# Redesigning a nanobody against a DUF600 protein

The target was a DUF600 domain-containing protein from Alteromonadales.

Target sequence: MTTNSQIPQQLGQYLYQQINGDWSKAMLVIDCQHDEVITCQAFYEKEADETQHPIAVSDHIIDLFKTLFDSAIQNQPENWQRAIFNLTRQGNFSIAFDKENNDENQ

Starting nanobody, numbered sequentially: EVQLVESGGGLVQAGGSLRLSCAASGSTYNIYNMRWYRQAPGKQRELVASINLLDFTDYVDSVKGRFTISRDNAENTLYLQMNSLKPEDTAVYYCWDKDGFFSGREYWGQGTQVTVSS

The predicted pose of the binder on its target:
């Protein structure tokens, strides 16, 4: 049984296990609208060249990230539509949240 | 909002042991970017030990082999087991957490005094 307190570690472990070779950063990005997942994508950057390389994202990982996203925004009354889970090769992480983009094409 | 409360400090003879605890409240996800710092009188605060999302740990050289950082995810609690204590370990020990969510704010506990007598 996975509790909400274990989700960040499971996401990080997944990303770490999916990448072979030299890498510096990985990210997992979920976009939601009206409580529905629109996209969920993952990437990593190689240590040497910063180009982004895709990581496969399983349905289980999407469900976990959606659960974390929903739980994390409950006490933040904004219209959050995106979460970005960042992981370094060294095991440090952060999770950023974005609202609906109001930059109006800038 | 995250609050960090340290406990377990005290006065101990050189060679003794103490176990520090840091209880985190306000978020179930904040225990993954955590550190212990210490500050001796007249000195700058220094990193003692860290533990990250993948359970990778790191220690300042002066405590390697004597101190062990660990966490209990179910209790949202960070620990520092301190063995073979030396007078040089005398300091206020602080728990530190960086909120992995939203702004990435840093949180500090109020500190717990460790005093090692010779």
């Amino acid at each position: 049984m996975t509790t909400n307190s274990q989700i960040p570690q499971q996401l990080g472990q997944y990303l770490y296990q999916q990448i072979n070779g030299d890498w510096s950063k990985a990210m997992l990005v979920i976009d939601c609208q009206h409580d529905e997942v629109i996209t969920c994508q993952a990437f990593y950057e190689k240590e040497a060249d910063e180009t982004q390389h895709p990581i496969a994202v399983s349905d289980h990982i999407i469900d976990l990230f959606k659960t974390l996203f929903d739980s994390a925004i409950q006490n933040q009354p904004e219209n959050w539509q995106r979460a970005i889970f960042n992981l370094t090769r060294q095991g440090n992480f952060s999770i950023a949240f974005d609202k609906e983009n109001n930059d109006e094409n800038q | 909002e995250v609050q960090l409360v340290e406990s377990g400090g005290g006065l101990v003879q050189a060679g003794g042991s103490l176990r520090l605890s840091c209880a985190a409240s306000g978020s179930t996800y904040n225990i993954y970017n955590m550190r212990w710092y210490r500050q001796a009188p007249g000195k700058q605060r220094e990193l003692v030990a860290s533990i990250n999302l993948l359970d990778f740990t790191d220690y300042v050289d002066s405590v390697k082999g004597r101190f062990t950082i660990s966490r209990d995810n179910a209790e949202n609690t960070l620990y520092l087991q301190m063995n073979s204590l030396k007078p040089e370990d005398t300091a206020v020990y602080y728990c530190w957490d960086k909120d992995g969510f939203f702004s990435g704010r840093e949180y500090w506990g109020q500190g717990t005094q460790v005093t090692v007598s010779s």

All structures and binding changes below were computed predictions, not laboratory measurements.

## 1. Asn33 to Ile, Leu53 to Tyr

The design with Asn33 to Ile and Leu53 to Tyr was predicted to bind far more weakly than its parent, the starting nanobody. Asn33 in CDR1 had touched target Phe93, while Leu53 in CDR2 sat among target Pro8, Gln9, Phe85 and Phe93. Tyrosine may have been too bulky, but the complex could not be modelled reliably and neither change was isolated.

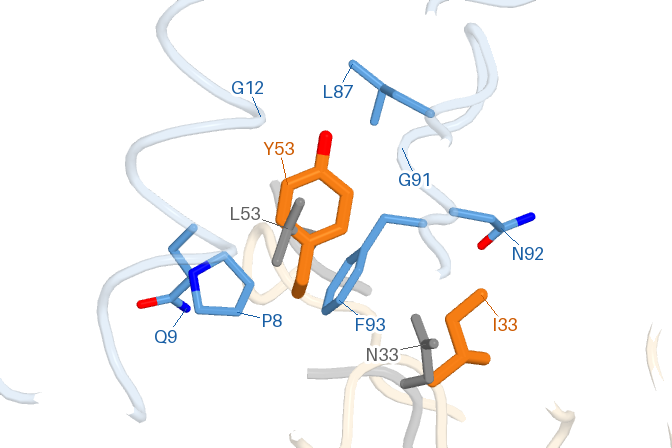
Leu53 to Tyr and Asn33 to Ile, old side chains in gray and new in orange, with target residues including Pro8, Gln9 and Phe93 in blue. Only one of the repeated predictions is pictured each time, with dashes for its possible hydrogen bonds; the text goes by what most predictions agree on, which may be fewer bonds.

## 2. Gly100 to Glu

For Gly100 to Glu, the predicted effect on binding was an increase, and this design became the parent. In CDR3, glycine's backbone hydrogen bond with target Ile95 gave way to glutamate resting against target Phe93. Binder Asn33 left Phe93, and binder Phe102 left target Trp80. No salt bridge appeared, so the gain perhaps came from glutamate's methylene groups covering the strand.

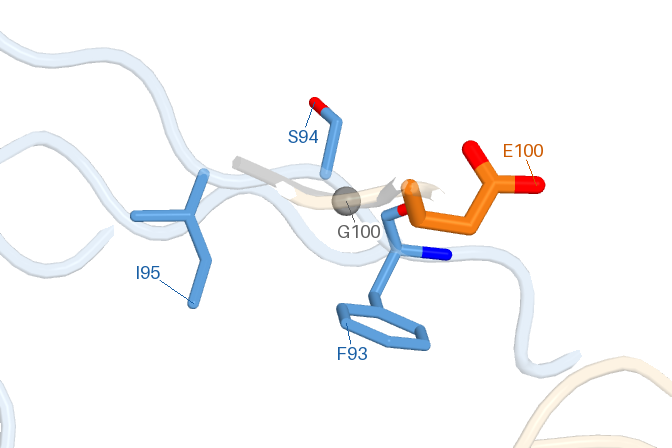
Gly100 to Glu beside target Phe93, Ser94 and Ile95.

## 3. Leu54 to Phe, Asp55 to Glu

With Leu54 to Phe and Asp55 to Glu, modelled binding was greatly weakened relative to the parent. In CDR2, Leu54 had nestled among target Gly12, Gln13, Tyr16, Leu87 and Gly91, and Asp55 had hydrogen-bonded to target Gln9. Either larger side chain might have crowded the site, though no dependable structure emerged to show it.

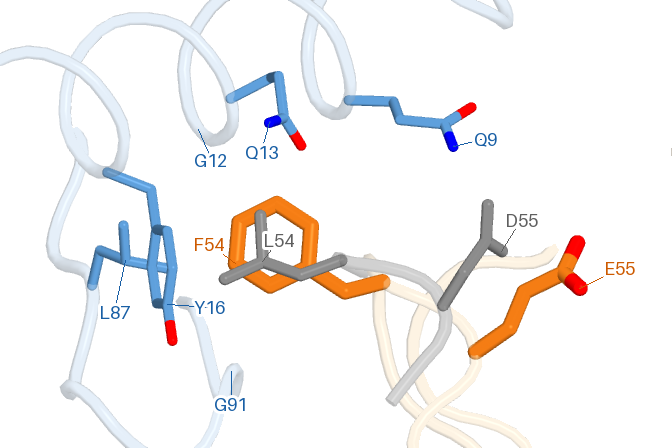
Leu54 to Phe and Asp55 to Glu with target Gln9, Gly12, Tyr16 and Leu87.

## 4. Leu53 to Ile

Leu53 to Ile was predicted to reduce affinity. Isoleucine kept leucine's contacts with target Pro8, Gln9 and Phe93 and added Phe85, while binder Asn33 regained Phe93. However, binder Thr28 and Tyr32 lost target Ser5 and Gln9, respectively. Branching nearer the backbone may have displaced CDR1.

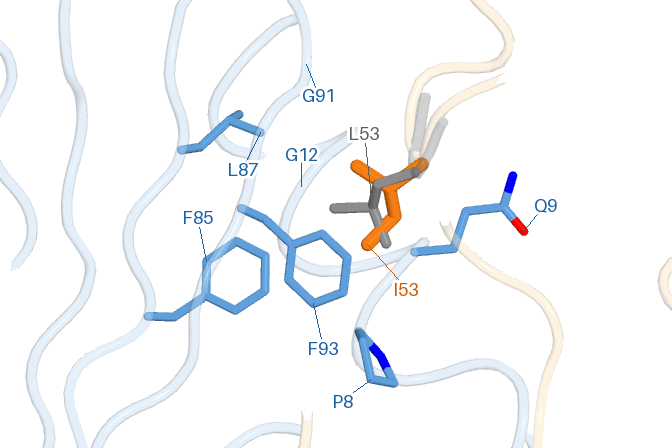
Leu53 to Ile among target Pro8, Gln9, Phe85 and Phe93.

## 5. Asn30 to Gly

Asn30 to Gly yielded a binder expected to grip more firmly than the parent, and it was carried forward. The CDR1 asparagine had no consistent contact, and glycine only grazed target Ser5. Binder Tyr29 traded its hydrogen bond to target Ser71 for one to the Ala72 backbone, and binder Thr28 left Ser5. Glycine's flexibility plausibly let the loop settle differently.

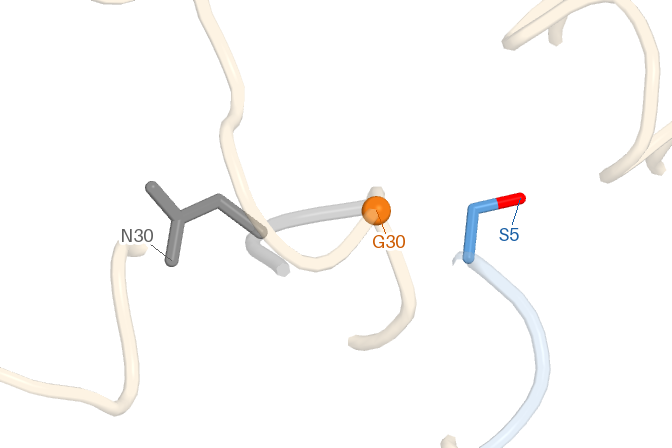
Asn30 to Gly near target Ser5, with the old binder laid onto the new pose.

## 6. Thr28 to Ile, Phe56 to Ile

Thr28 to Ile and Phe56 to Ile were tried together, and computed binding dropped sharply. Binder Ile28 packed against target Asn75, which threonine had only brushed. In CDR2, Ile56 kept phenylalanine's contact with target Gln90 but lost Tyr16. That missing aromatic pairing was a possible cause.

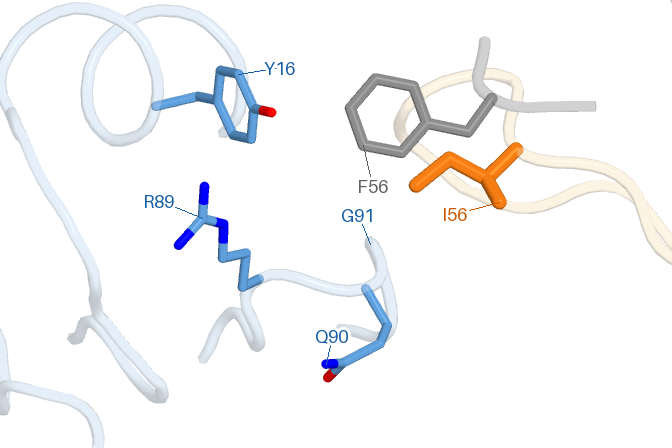
Phe56 to Ile beside target Tyr16 and Gln90.

## 7. Leu53 to Ile, Phe56 to Ile

The design combining Leu53 to Ile and Phe56 to Ile was predicted to bind much more weakly than the parent. Binder Ile53 again kept leucine's contacts and added target Phe85. Binder Ile56 lost target Tyr16 and scarcely reached Gln90, while binder Leu54 left target Gly12, suggesting a looser seat for CDR2.

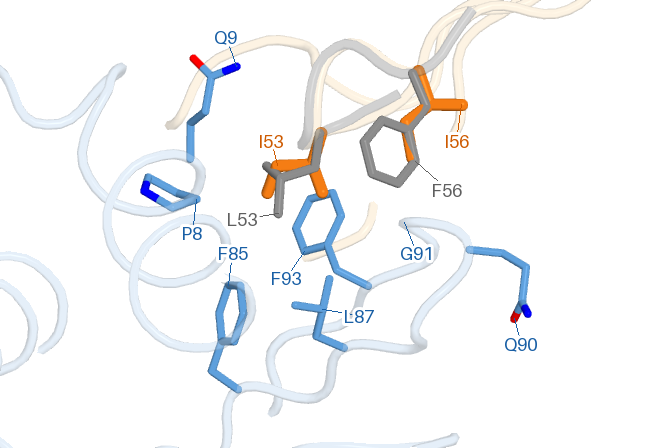
Leu53 to Ile and Phe56 to Ile with target Pro8, Phe85, Gln90 and Phe93.

## 8. Ile31 to Phe, Tyr32 to Trp

For Ile31 to Phe with Tyr32 to Trp, the computed effect was an increase in binding, and both entered the parent. Binder position 31 made no lasting contact with either side chain. Trp32, like tyrosine, hydrogen-bonded to the target Ser5 backbone and lay against Pro8, Gln9 and Phe93. Binder Thr28 gained a backbone hydrogen bond with Ser5. The broader indole may have covered this patch better, although Phe31 could have helped shape CDR1.

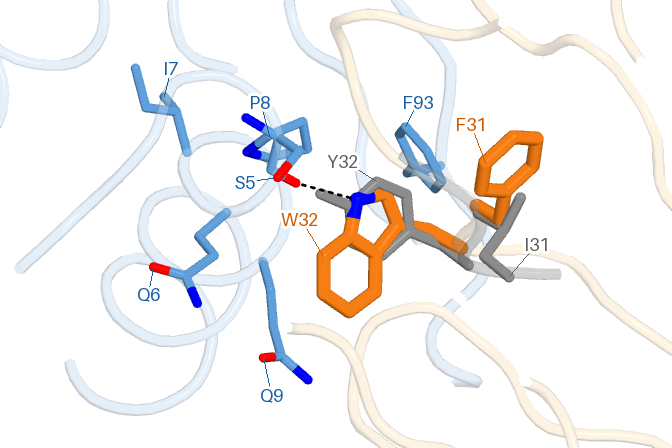
Tyr32 to Trp and Ile31 to Phe with target Ser5, Pro8, Gln9 and Phe93.

## 9. Phe102 to Trp

Phe102 to Trp was predicted to be roughly neutral for affinity, so the parent was retained. At this CDR3 position both rings met target Ala72, Gln76 and Phe97, and the larger one found no new partner.

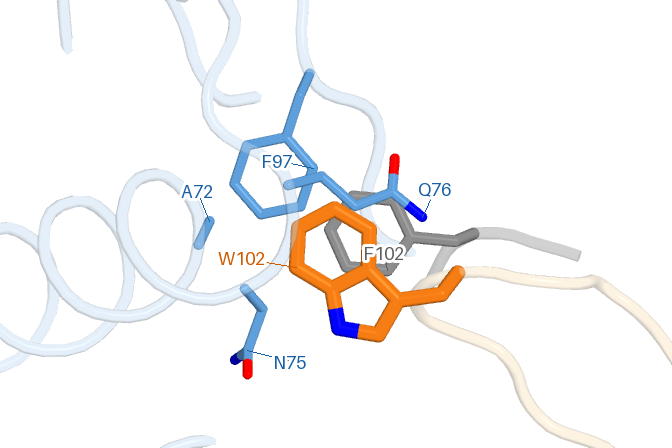
Phe102 to Trp beside target Ala72, Gln76 and Phe97.

## 10. Leu54 to Ile, Asp55 to Ser

Leu54 to Ile with Asp55 to Ser gave a binder expected to hold the target far less firmly than the parent. Ile54 kept target Tyr16 and Gly91 but lost Gly12, Gln13 and Leu87, and the shorter Ser55 lacked aspartate's hydrogen bond to target Gln9. Farther away, binder Tyr29 lost target Ser71, while binder Phe102 gained target Trp80. Both changes appeared to loosen CDR2 from the target helix.

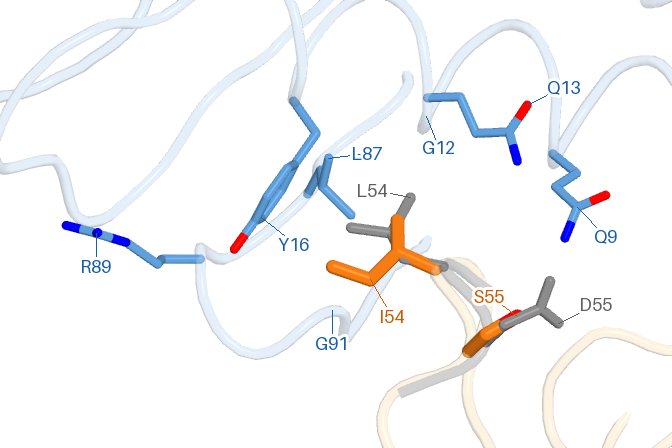
Leu54 to Ile and Asp55 to Ser with target Gln9, Gly12, Gln13 and Tyr16.

## 11. Phe56 to Glu

When Phe56 to Glu was tried, modelled binding fell steeply. Glutamate formed a salt bridge with target Arg89 but gave up the ring's packing against Tyr16 and Gln90, and binder Leu54 lost target Leu87. A charge pair apparently could not replace aromatic packing here.

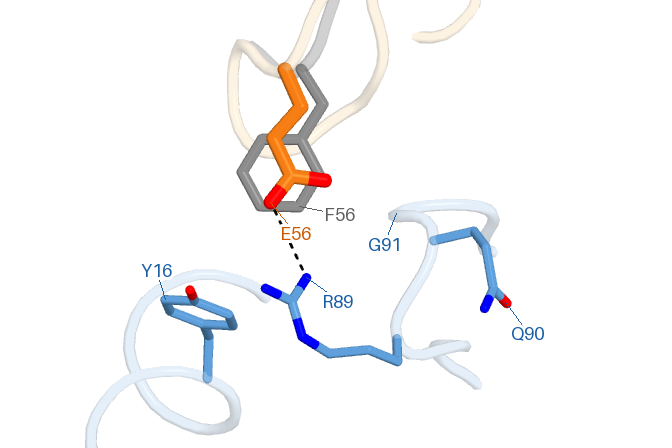
Phe56 to Glu with target Tyr16, Arg89 and Gln90.

## 12. Gly30 to Arg, Leu53 to Ile

The design carrying Gly30 to Arg and Leu53 to Ile was predicted to bind far less tightly than the parent. Gly30 had skimmed target Ser5, and Leu53 had sat against target Pro8, Gln9, Phe85 and Phe93. The new placement was too uncertain to interpret. Ile53 had already been unfavorable alone, and losing glycine's flexibility may have added to the cost.

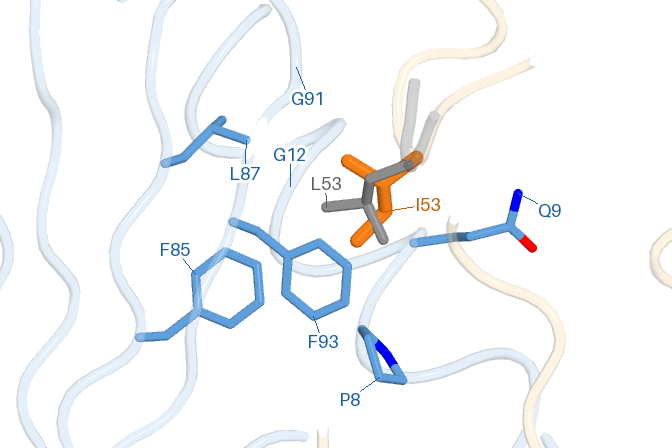
Leu53 to Ile with target Pro8, Gln9, Phe85 and Phe93.

## 13. Leu54 to Ile

For Leu54 to Ile alone, the predicted effect was a large decrease in binding. As in design 10, target Gly12, Gln13 and Leu87 dropped out of contact, leaving Tyr16 and Gly91. Binder Thr28 also lost its backbone bond with target Ser5. Since the two side chains are isomers, shape probably mattered more than hydrophobicity alone.

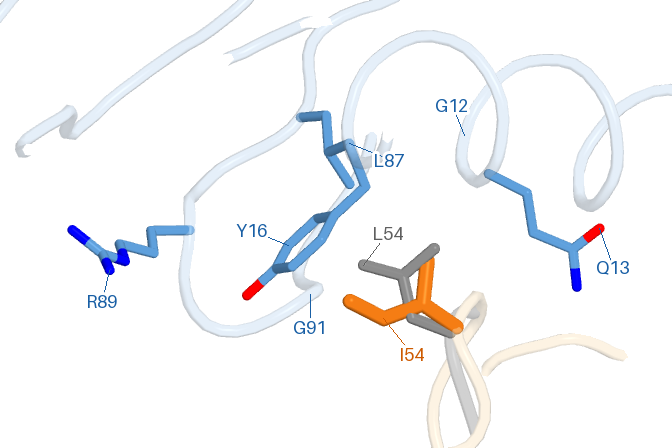
Leu54 to Ile among target Gly12, Gln13, Tyr16 and Leu87.

## 14. Leu54 to Ser

With Leu54 to Ser, computed binding was severely weakened relative to the parent. No trustworthy bound arrangement was found. A small polar side chain presumably could not fill leucine's place between target Gly12, Gln13 and Tyr16 on the helix and Leu87 and Gly91 on the strands.

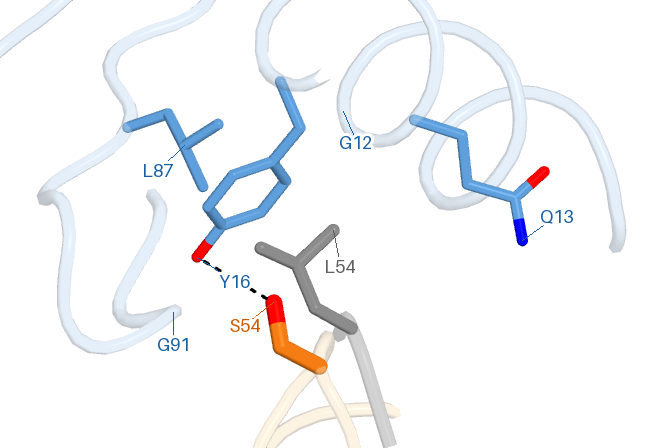
Leu54 to Ser with target Gly12, Tyr16, Leu87 and Gly91.

## 15. Phe101 to Arg, Phe102 to Tyr

Phe101 to Arg with Phe102 to Tyr was predicted to reduce affinity strongly. Binder Phe101 had covered target Pro8, Phe93 and Ile95, whereas arginine only brushed Ile95. Binder Tyr102 exchanged packing against target Ala72, Gln76 and Phe97 for glancing contact with Gln76 and Ile95. Binder Tyr29 and Leu54 also lost target Ser71 and Leu87, respectively. Charge on Phe101's nonpolar patch was a plausible cause, but was not tested alone.

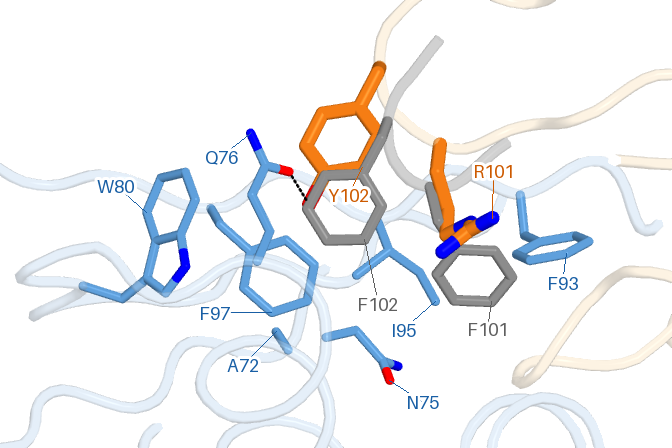
Phe101 to Arg and Phe102 to Tyr with target Gln76, Phe93, Ile95 and Phe97.

## 16. Gly30 to Asp

Gly30 to Asp produced a binder expected to grip less firmly than the parent. Aspartate lost glycine's faint contact with target Ser5. Binder Tyr29 gained target Asn4 and Pro8 but gave up its hydrogen bonds to the Ser71 and Ala72 backbones, and binder Thr28 lost its bond with Ser5. This again suggested that glycine helped position CDR1.

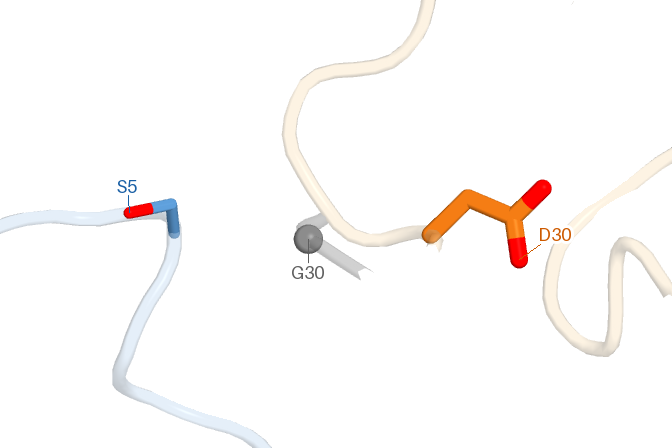
Gly30 to Asp near target Ser5.

## 17. Tyr29 to Phe, Phe102 to Asp

Tyr29 to Phe and Phe102 to Asp were tried together, and modelled binding rose, making this the parent. Without the hydroxyl, Phe29 lost the hydrogen bonds to target Ser71 and Ala72, but packed against Ala72 as well as Leu68 and Ser71. Binder Asp102 relinquished target Ala72, Gln76 and Phe97. Binder Glu100 lost a backbone bond with target Ile95 that had reappeared in the parent. Phe29 may have fitted the helix better, but the contacts did not readily explain the gain.

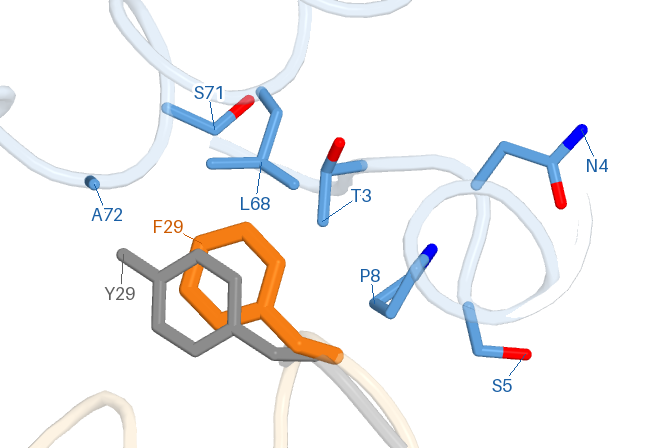
Tyr29 to Phe beside target Leu68, Ser71 and Ala72.

## 18. Phe56 to Leu

The Phe56 to Leu design was predicted to bind more weakly than the parent. Phenylalanine had reached target Tyr16, Gln90 and Gly91, while leucine kept only Gln90. Isoleucine and glutamate had also missed Tyr16, suggesting that the ring's reach and flat face mattered.

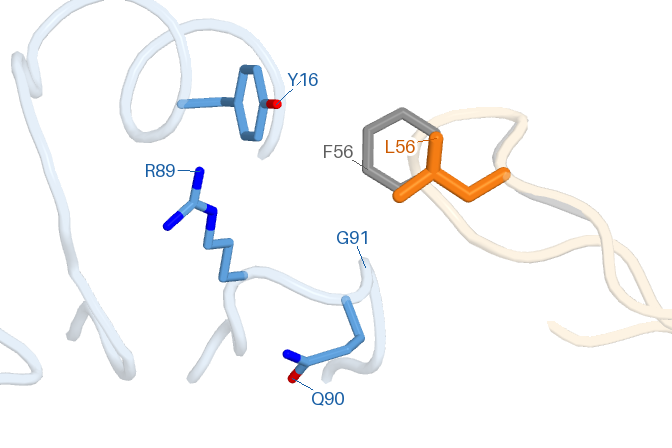
Phe56 to Leu with target Tyr16, Gln90 and Gly91.

## The final design

Design 17 was the best overall, predicted to bind far better than the start through a confidently modelled interface. It carried Tyr29 to Phe, Asn30 to Gly, Ile31 to Phe, Tyr32 to Trp, Gly100 to Glu and Phe102 to Asp.

Final sequence: EVQLVESGGGLVQAGGSLRLSCAASGSTFGFWNMRWYRQAPGKQRELVASINLLDFTDYVDSVKGRFTISRDNAENTLYLQMNSLKPEDTAVYYCWDKDEFDSGREYWGQGTQVTVSS

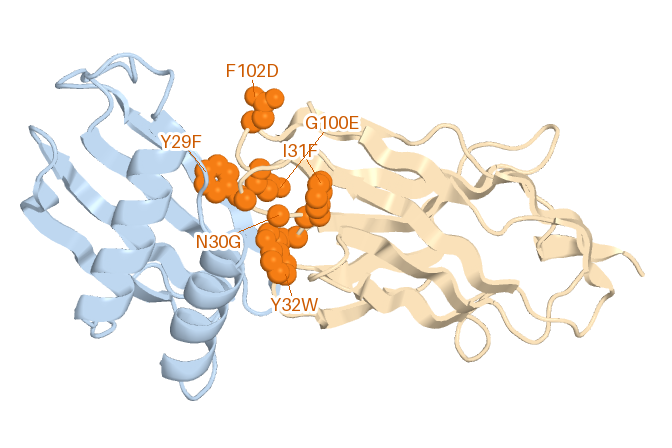
The whole final complex, target in pale blue and binder in pale orange, with side chains that differ from the start as orange spheres.

## What this target wants from a binder

The predictions favored leaving CDR2 intact, with Leu53 against target Pro8 and Phe93, Leu54 between helix and strands, and Phe56 on target Tyr16. Binder Asp55 hydrogen-bonded to target Gln9 but was never varied alone.

In CDR1 they favored a flexible Gly30 near two aromatic rings, Phe29 on target Leu68 and Trp32 on target Pro8 and Phe93, though each ring arrived with another change. In CDR3 they favored Glu100 along the target strand, with Phe101 covering nonpolar target Phe93 and Ile95. Binder positions 31 and 102 ended without stable contacts.

The changes to avoid, as modelled, were isoleucine at binder position 53, any of the tested replacements for Leu54, a nonaromatic residue at 56, aspartate at 30 and possibly a charge at 101. Even close hydrophobic relatives made poor substitutes in CDR2, where exact shape appeared to count most.